# Substitutions in an antibody Fv against a Hymenobacter Arm DNA-binding domain-containing protein

The target was an Arm DNA-binding domain-containing protein from Hymenobacter: MVTQFVLRTDKKDSVGRCPVHLVVYFDGVRLKCATGEKCKPADWNASRQEFRKSYPLPDDANALLARLTNDALAWWRKLRAEGEAPTVAGLRVALRPASVPEAVVVE

The starting Fv, with its heavy chain (HC) and light chain (LC) each numbered sequentially: VH: EVQLVESGGGLVQPGGSLRLSCAASGFTLSGGQMNWVRQAPGKGLEWVGFIIVFEDAKTTEYSTSVKGRFTISRDNSKNTLYLQMNSLRAEDTAVYYCARDWFAGALAFWGQGTLVTVSS VL: DIQMTQSPSSLSASVGDRVTITCRASSSVYDLHWYQQKPGKAPKLLIYDNNTLESGVPSRFSGSGSGTDYTLTISSLQPEDFATYYCQQHVIFPYTFGQGTKLEIK

Co-folded model of the target and the binder:
């Protein structure tokens, strides 16, 4: 399994922030998912696929990226153990924060 | 401005080898996926393979038609992508493009291609 | 491998016509991209992520569809639109292109 974080400069908002997407490659499948983070291109290190120190709370933001990678890996290992097919919806559920209010998100 | 320039195409006999180069400018190869796509004369597009490199880790994938014969590599210091083609066959005759994916699959940047002819 | 089947394989049309090209995947995909290629030129990305226009692409081009069935529409053909069009999936390796649709002047 390989992960990649991509800044979506094609989706720039009115103040110049771009979403960060996670791309996951495994077992002949490519899935992509929004991380929920946005930054200006100047705050993104494309070579390291992480936020620069100029970004607000950069250690916390980069820890989020590391957590998403680990959650995707755990999800992938579970799929392999159970013989299940990967889905975008399954990835999104696997990456959801545990304490998020569930009123609008249902499995 | 992003530019991709392929070189190294030419005439080669069946069973021969050839190395293609793709010189990139206007971006760093790290943080993106690089692809090779080919097109036989008068035919459609065929994806050949890709490389993703993050720091010192890399991943390559190949189409079934070239797996085991073709190898994708890159030199970050020269910002150059390579395609090593071994055990060439007549059906490998094509224009070979390098292409960059900046949206996880959308090949937004293409070179102009280099022709490889495999003929006895 | 996912086979991408385009329909029609070729099409004759007049300037000003509305044209629809379809692409069917042999299994469900999440991302589909469309390319335009003119003779002697590299392909050009038109539409990515099913329905997002690439920068500089005229608004007469549109994409739609999901799952296995996708459509490229040109609402009013212009002389520069006569080309070969390819769909591509980037979800399941190996990545595959449709066989192409050649759009010619009637």
């Amino acid at each position: 399994m390989v992960t990649q974080f991509v800044l979506r400069t094609d989706k720039k908002d009115s103040v110049g922030r771009c979403p960060v997407h996670l791309v996951v490659y495994f077992d002949g499948v490519r899935l992509k998912c929004a991380t929920g983070e946005k930054c200006k291109p100047a705050d993104w290190n494309a070579s390291r696929q992480e936020f620069r120190k100029s970004y607000p709370l950069p250690d916390d933001a980069n820890a989020l990226l590391a957590r998403l990678t680990n959650d995707a890996l755990a999800w992938w290992r579970k799929l392999r153990a159970e013989g299940e097919a990967p889905t975008v919806a399954g990835l999104r559920v696997a990456l959801r924060p545990a304490s998020v209010p569930e009123a609008v998100v249902v499995e | 401005e992003v530019q991709l320039v392929e070189s190294g195409g030419g005439l080669v006999q069946p069973g021969g080898s050839l190395r293609l180069s793709c010189a990139a400018s206007g971006f760093t190869l790290s943080g993106g996926q690089m692809n090779w796509v080919r097109q036989a004369p008068g035919k459609g597009l065929e994806w050949v393979g890709f490389i993703i490199v993050f720091e010192d880790a890399k991943t390559t994938e190949y189409s079934t038609s070239v797996k085991g014969r073709f190898t994708i590599s890159r030199d970050n210091s020269k910002n150059t992508l390579y395609l090593q083609m071994n055990s060439l066959r007549a059906e490998d005759t094509a224009v070979y493009y390098c292409a960059r994916d900046w949206f996880a699959g959308a090949l937004a940047f293409w070179g102009q291609g280099t022709l490889v002819t495999v003929s006895s | 491998d996912i086979q991408m089947t385009q329909s029609p394989s070729s099409l004759s049309a007049s300037v000003g016509d509305r044209v629809t090209i379809t692409c069917r995947a042999s299994s469900s995909v999440y991302d589909l991209h469309w390319y335009q290629q003119k003779p002697g030129k590299a392909p050009k990305l038109l539409i990515y992520d099913n329905n997002t226009l690439e920068s500089g692409v005229p608004s007469r081009f549109s994409g739609s569809g999901s799952g296995t069935d996708y459509t490229l529409t040109i609402s009013s053909l212009q002389p520069e639109d006569f080309a070969t069009y390819y769909c591509q999936q980037h979800v399941i390796f190996p990545y595959t292109f449709g066989q192409g649709t050649k759009l010619e002047i009637k």

Every structure described here, and every gain, loss or unchanged result, was computed rather than measured.

## Design 1: HC A104->N and LC V91->D

Combining HC A104->N with LC V91->D gave a large predicted loss against the starting Fv, which remained the reference. HC A104 in CDR-H3 had rested against target K32, and LC V91 in CDR-L3 had shared a backbone hydrogen bond with target R30. The variant could not be placed reliably on the target, so its contacts offered no explanation.

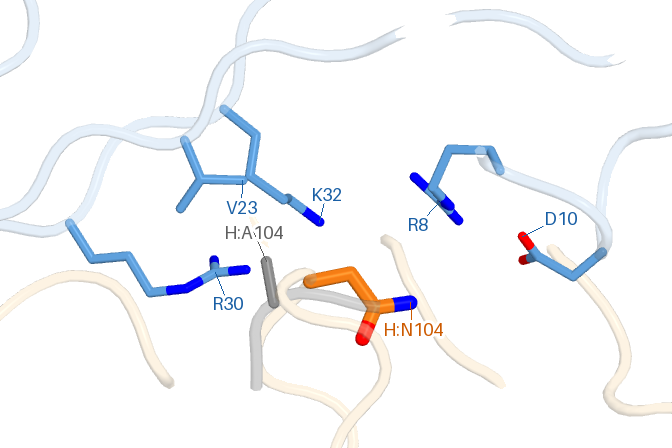
HC A104->N near target R8, D10, R30 and K32, with the old side chain gray, the new one orange and target residues blue. Throughout, dashed lines are the polar contacts of just the one model drawn; the discussion ignores those that don't recur across predictions.

## Design 2: HC D101->E and LC Y30->E

HC D101->E and LC Y30->E produced a predicted gain and became part of the reference. The longer acid at HC 101 in CDR-H3 preserved the salt bridge to target R30. In CDR-L1, LC E30 kept the tyrosine's contact with target V88 but not with L31. Meanwhile, HC F103 traded target D10 for V23 and K32. That rearrangement may have helped, but neither substitution was tested alone.

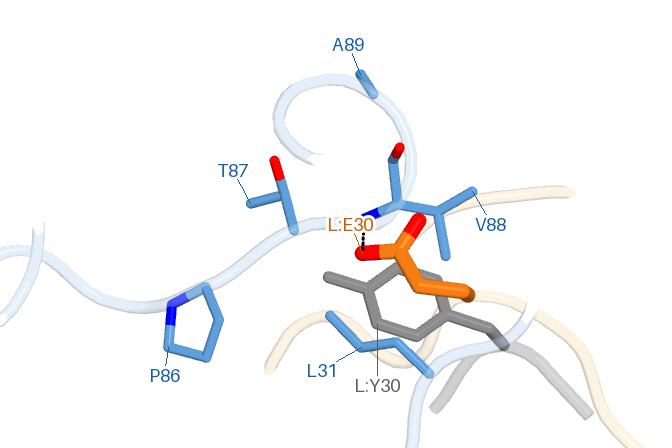
LC Y30->E beside target L31 and V88.

## Design 3: HC A104->S and LC V91->L

A predicted loss followed HC A104->S and LC V91->L, and the pair was dropped. Serine added a hydroxyl where alanine had met target K32, while leucine enlarged the residue paired with the backbone of target R30. No dependable model of the complex emerged, leaving the cause open.

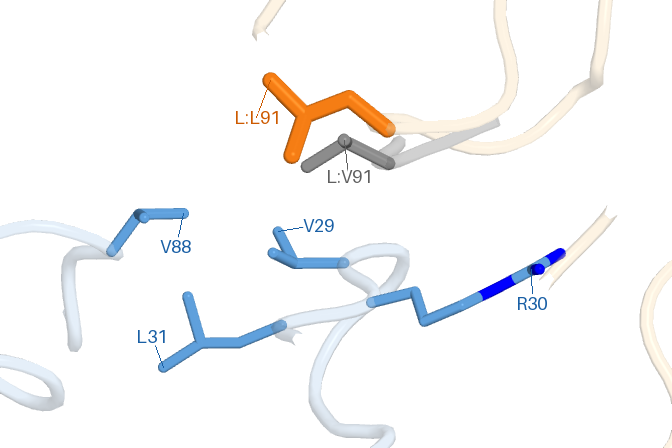
LC V91->L near target V29, R30, L31 and V88.

## Design 4: HC T59->V, HC G105->T, LC V91->L and LC I92->R

Together, HC T59->V, HC G105->T, LC V91->L and LC I92->R brought a predicted gain, and all were carried forward. HC V59 in CDR-H2 found a hydrophobic partner in target V2, where threonine had made no lasting contact. HC T105 formed a backbone hydrogen bond to target R30, which glycine had only grazed.

LC L91 kept its backbone pairing with target R30 and also reached V88, whereas LC R92 stayed peripheral, like the isoleucine before it. LC D31 added a salt bridge to target R30. The same leucine had been part of design 3's loss, so the accompanying substitutions evidently mattered.

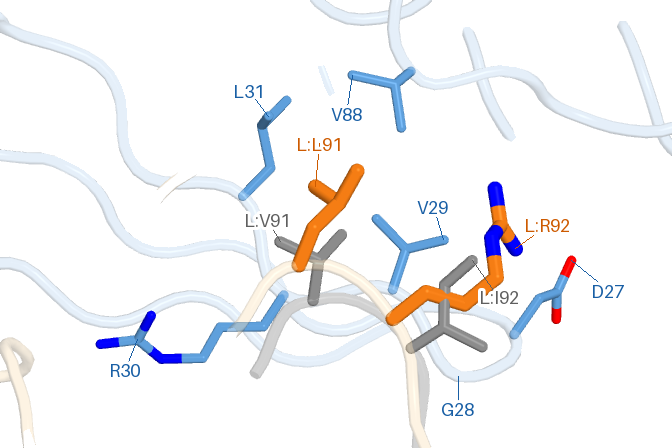
LC V91->L and LC I92->R beside target D27 through L31 and V88.

## Design 5: HC E101->W and LC Y95->M

With HC E101->W and LC Y95->M, the result was a predicted loss, and the reference stood. Tryptophan lay against target Y25 and R30 but could not replace glutamate's salt bridge to that arginine. In CDR-L3, methionine gave up the tyrosine's contact with target R30. The arginine thus lost both a countercharge and an aromatic neighbour, which the new packing apparently did not offset.

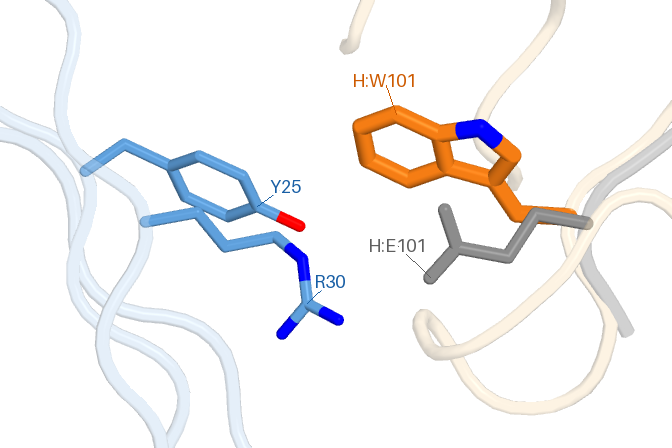
HC E101->W next to target Y25 and R30.

## Design 6: LC Y48->R and LC L91->A

LC Y48->R plus LC L91->A led to a large predicted loss, and neither was kept. The framework tyrosine had hydrogen-bonded to target D10. Arginine made a salt bridge there, but also brought positive charge close to target R8. LC A91 lost both the backbone bond to target R30 and the packing against V88. Repulsion, a loosened CDR-L3 or both could have been responsible.

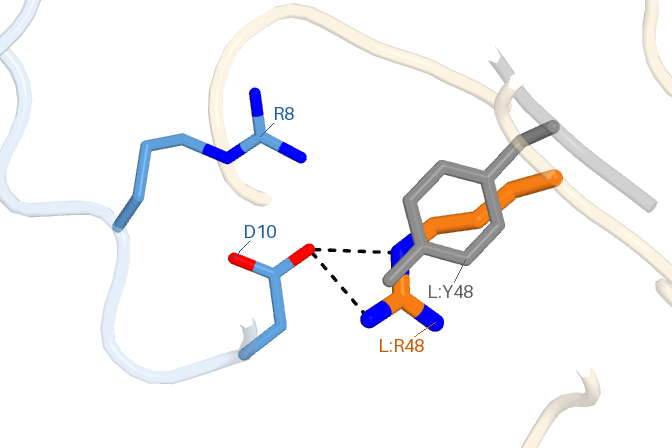
LC Y48->R with target R8 and D10.

## Design 7: HC Q33->N and HC A104->S

The prediction was essentially unchanged by HC Q33->N and HC A104->S, so the reference stayed. In CDR-H1, asparagine retained glutamine's hydrogen bond to target Y25 and added one to Q4. Serine also bonded to target Q4, but lost alanine's contact with V6 and its backbone bond to K32. The bridge from HC E101 to target R30 disappeared too, so the changes may have cancelled out.

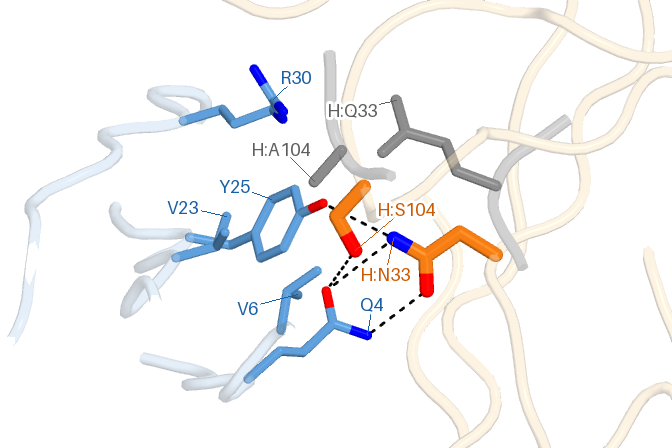
HC A104->S and HC Q33->N among target Q4, V6, Y25 and R30.

## Design 8: LC F93->G and LC Y95->M

Introducing LC F93->G and LC Y95->M caused a predicted loss, and both were discarded. Glycine maintained the backbone hydrogen bond to target G28 but lacked the ring that had packed there. Methionine again failed to engage target R30. This suggested that CDR-L3 needed aromatic packing as well as backbone pairing, though the two rings' contributions could not be separated.

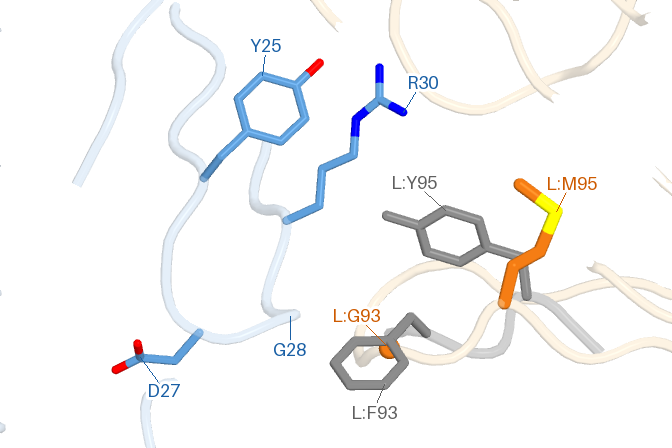
LC F93->G and LC Y95->M near target Y25, G28 and R30.

## Design 9: LC D31->G and LC Y48->T

A large predicted loss came from LC D31->G with LC Y48->T, leaving the reference in place. Glycine erased the CDR-L1 aspartate's salt bridges to target R30 and K32. The shorter threonine only brushed target D10, where tyrosine had made a hydrogen bond. Stripping partners from these charged residues was the likely cost.

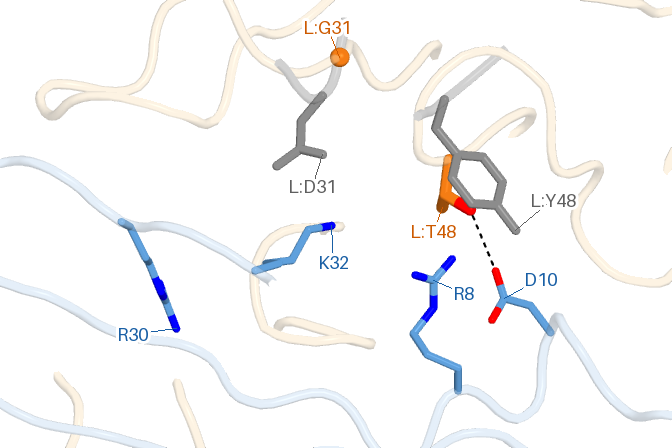
LC Y48->T and LC D31->G facing target R8, D10, R30 and K32.

## Design 10: HC Q33->N and HC F54->K

Pairing HC Q33->N with HC F54->K yielded a predicted gain and a new reference. In CDR-H2, phenylalanine had hardly engaged target T3 or Q49, whereas lysine hydrogen-bonded to T3, including its backbone. HC N33 again bonded to target Q4 and Y25, and HC E101 again lost its salt bridge. Since the asparagine had also appeared in the neutral design 7, lysine plausibly contributed, although that comparison also differed at HC 104.

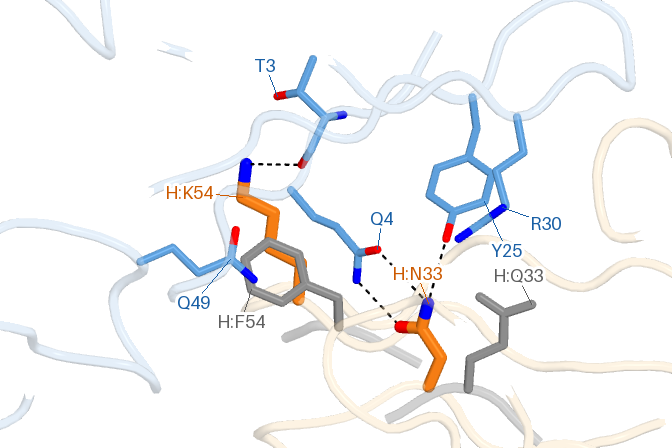
HC F54->K and HC Q33->N around target T3, Q4, Y25 and Q49.

## Design 11: HC N33->F and HC F103->S

HC N33->F and HC F103->S resulted in a large predicted loss and were not retained. HC F33 leaned on target Q4 and R30 but could not supply asparagine's hydrogen bonds to Q4 and Y25. In CDR-H3, HC F103 had covered target R8, T9 and D10. Serine kept only R8 of these, while bonding to the backbone of target L7. HC E101 regained its bridge to target R30, but LC D31 lost its own.

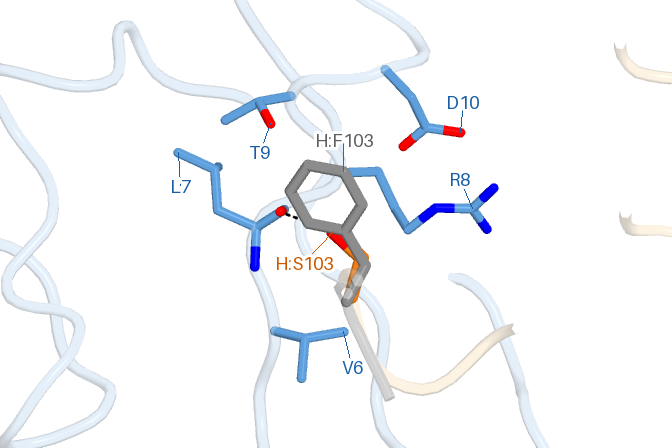
HC F103->S along target V6 through D10.

## Design 12: HC N33->R and HC F103->H

For HC N33->R with HC F103->H, the predicted loss was large, and the reference held. Arginine forfeited the hydrogen bonds to target Q4 and Y25 and placed a like charge near R30. Of phenylalanine's partners, histidine retained only target D10. Several other bonds to target R30 vanished, consistent with a disturbed fit around that residue.

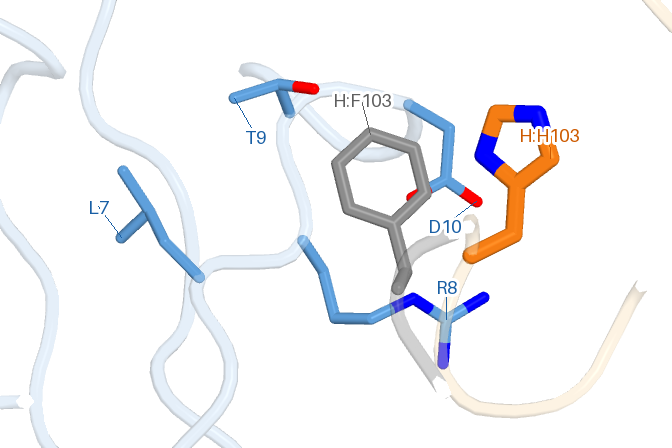
HC F103->H beside target L7 through D10.

## Design 13: HC F103->P and LC H90->D

HC F103->P and LC H90->D delivered a predicted gain, and this design became the reference. In CDR-L3, histidine had touched target R30 and made a backbone hydrogen bond to it. Aspartate instead formed salt bridges to both target R30 and K32. HC E101 recovered its bridge to target R30 as LC D31 lost that partner, and HC T105 gained a hydrogen bond to target K32.

Proline contacted only target D10, so broad aromatic coverage at HC 103 was dispensable in this setting. That hinted that replacing HC N33 had mattered in designs 11 and 12. Better charge pairing was a plausible source of the gain, though proline may also have shaped the loop favorably.

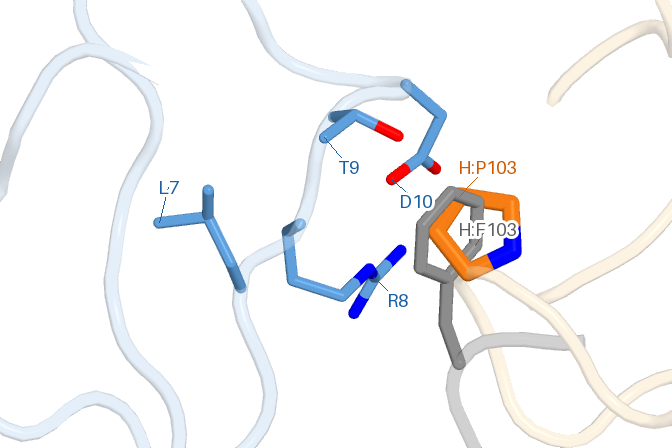
HC F103->P beside target L7 through D10.

## Design 14: LC T52->S and LC Y95->F

Neither a predicted gain nor a loss emerged from LC T52->S and LC Y95->F, and the reference was kept. LC 52 in CDR-L2 had no persistent target contact with either side chain. Phenylalanine lost tyrosine's hydrogen bond to target R30 but still lay against it, suggesting that the ring mattered more than the hydroxyl.

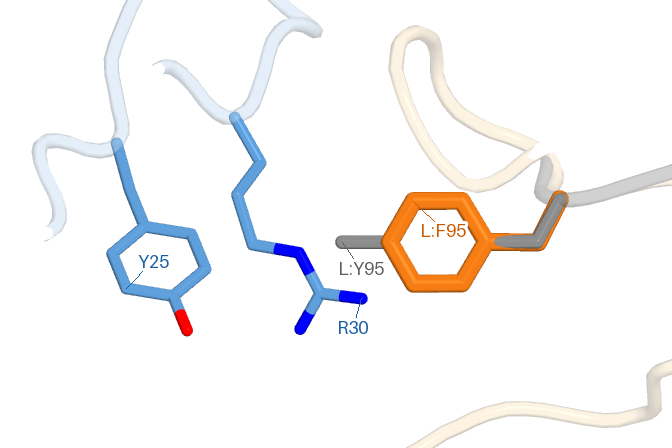
LC Y95->F with target Y25 and R30.

## Design 15: HC E55->D and LC Y95->F

HC E55->D with LC Y95->F left the prediction about level, so neither was adopted. The CDR-H2 glutamate had only skimmed target S47 and R48, and the shorter aspartate made no regular contact, apparently at little cost. LC F95 again preserved the packing against target R30.

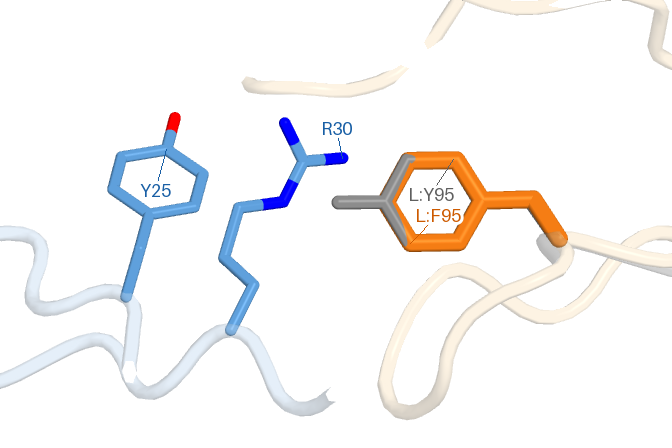
LC Y95->F near target Y25 and R30.

## Design 16: HC A104->S and LC Y95->F

HC A104->S and LC Y95->F made no appreciable predicted difference, and the reference was unchanged. HC 104 now sat at the fringe of target R8 and D10, as either alanine or serine. LC F95 once more kept the ring contact with target R30 without the hydrogen bond.

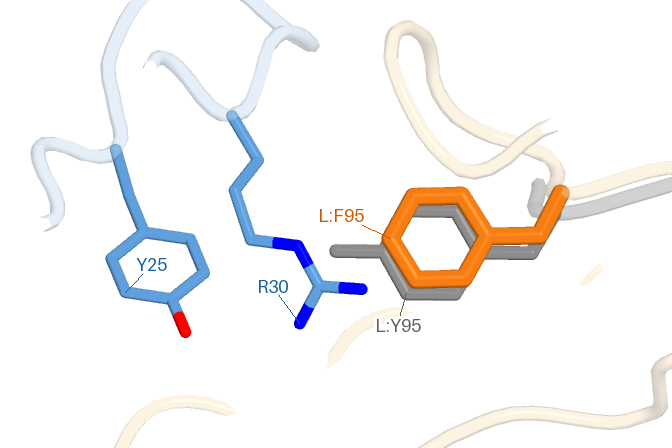
LC Y95->F alongside target Y25 and R30.

## The resulting Fv

Design 13 was the best overall, with a large predicted gain over the start and a confidently modelled interface. Its HC carried Q33->N, F54->K, T59->V, D101->E, F103->P and G105->T, and its LC carried Y30->E, H90->D, V91->L and I92->R.

Its sequence: VH: EVQLVESGGGLVQPGGSLRLSCAASGFTLSGGNMNWVRQAPGKGLEWVGFIIVKEDAKVTEYSTSVKGRFTISRDNSKNTLYLQMNSLRAEDTAVYYCAREWPATALAFWGQGTLVTVSS VL: DIQMTQSPSSLSASVGDRVTITCRASSSVEDLHWYQQKPGKAPKLLIYDNNTLESGVPSRFSGSGSGTDYTLTISSLQPEDFATYYCQQDLRFPYTFGQGTKLEIK

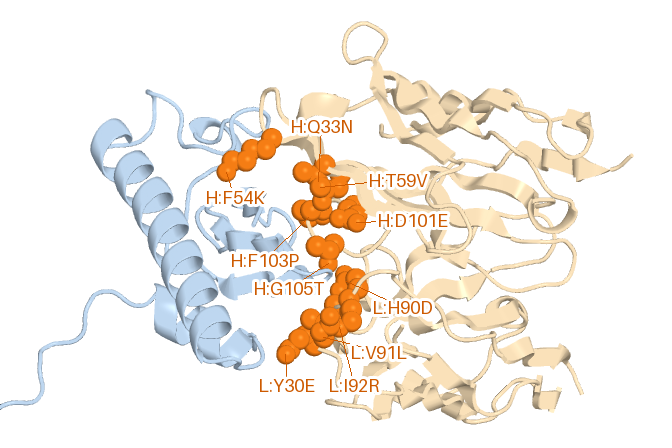
The whole final complex, with the target pale blue, the binder pale orange and side chains that differ from the start as orange spheres.

## What this target wants from a binder

The predictions favored acidic side chains around the target's basic residues. In the final model, HC E101 and LC D90 paired with target R30, LC D31 and LC D90 with target K32, and LC D49 with target R8. HC T105 added packing and a hydrogen bond within the same patch.

They also favored a CDR-L3 that paired with the backbone of target G28 and R30, with leucine at LC 91, phenylalanine at LC 93 and either tyrosine or phenylalanine at LC 95. Elsewhere, hydrogen-bonding side chains suited the polar sites: HC N33 at target Q4 and Y25, HC K54 at target T3, and LC Y48 at target D10. Hydrophobic HC F50 and HC I52 met target Y25, and HC V59 met target V2. Proline was accommodated at HC 103, and the final design tolerated conservative changes at HC 55, HC 104 and LC 52.

The predictions disfavored designs that put arginine near target R8 or R30, removed the acids at LC 31 or HC 101, placed bulky residues at HC 33, replaced LC Y48, used alanine or aspartate at LC 91, or stripped rings from CDR-L3. Because substitutions always came in groups, these preferences were better supported as combinations than as rules for single positions.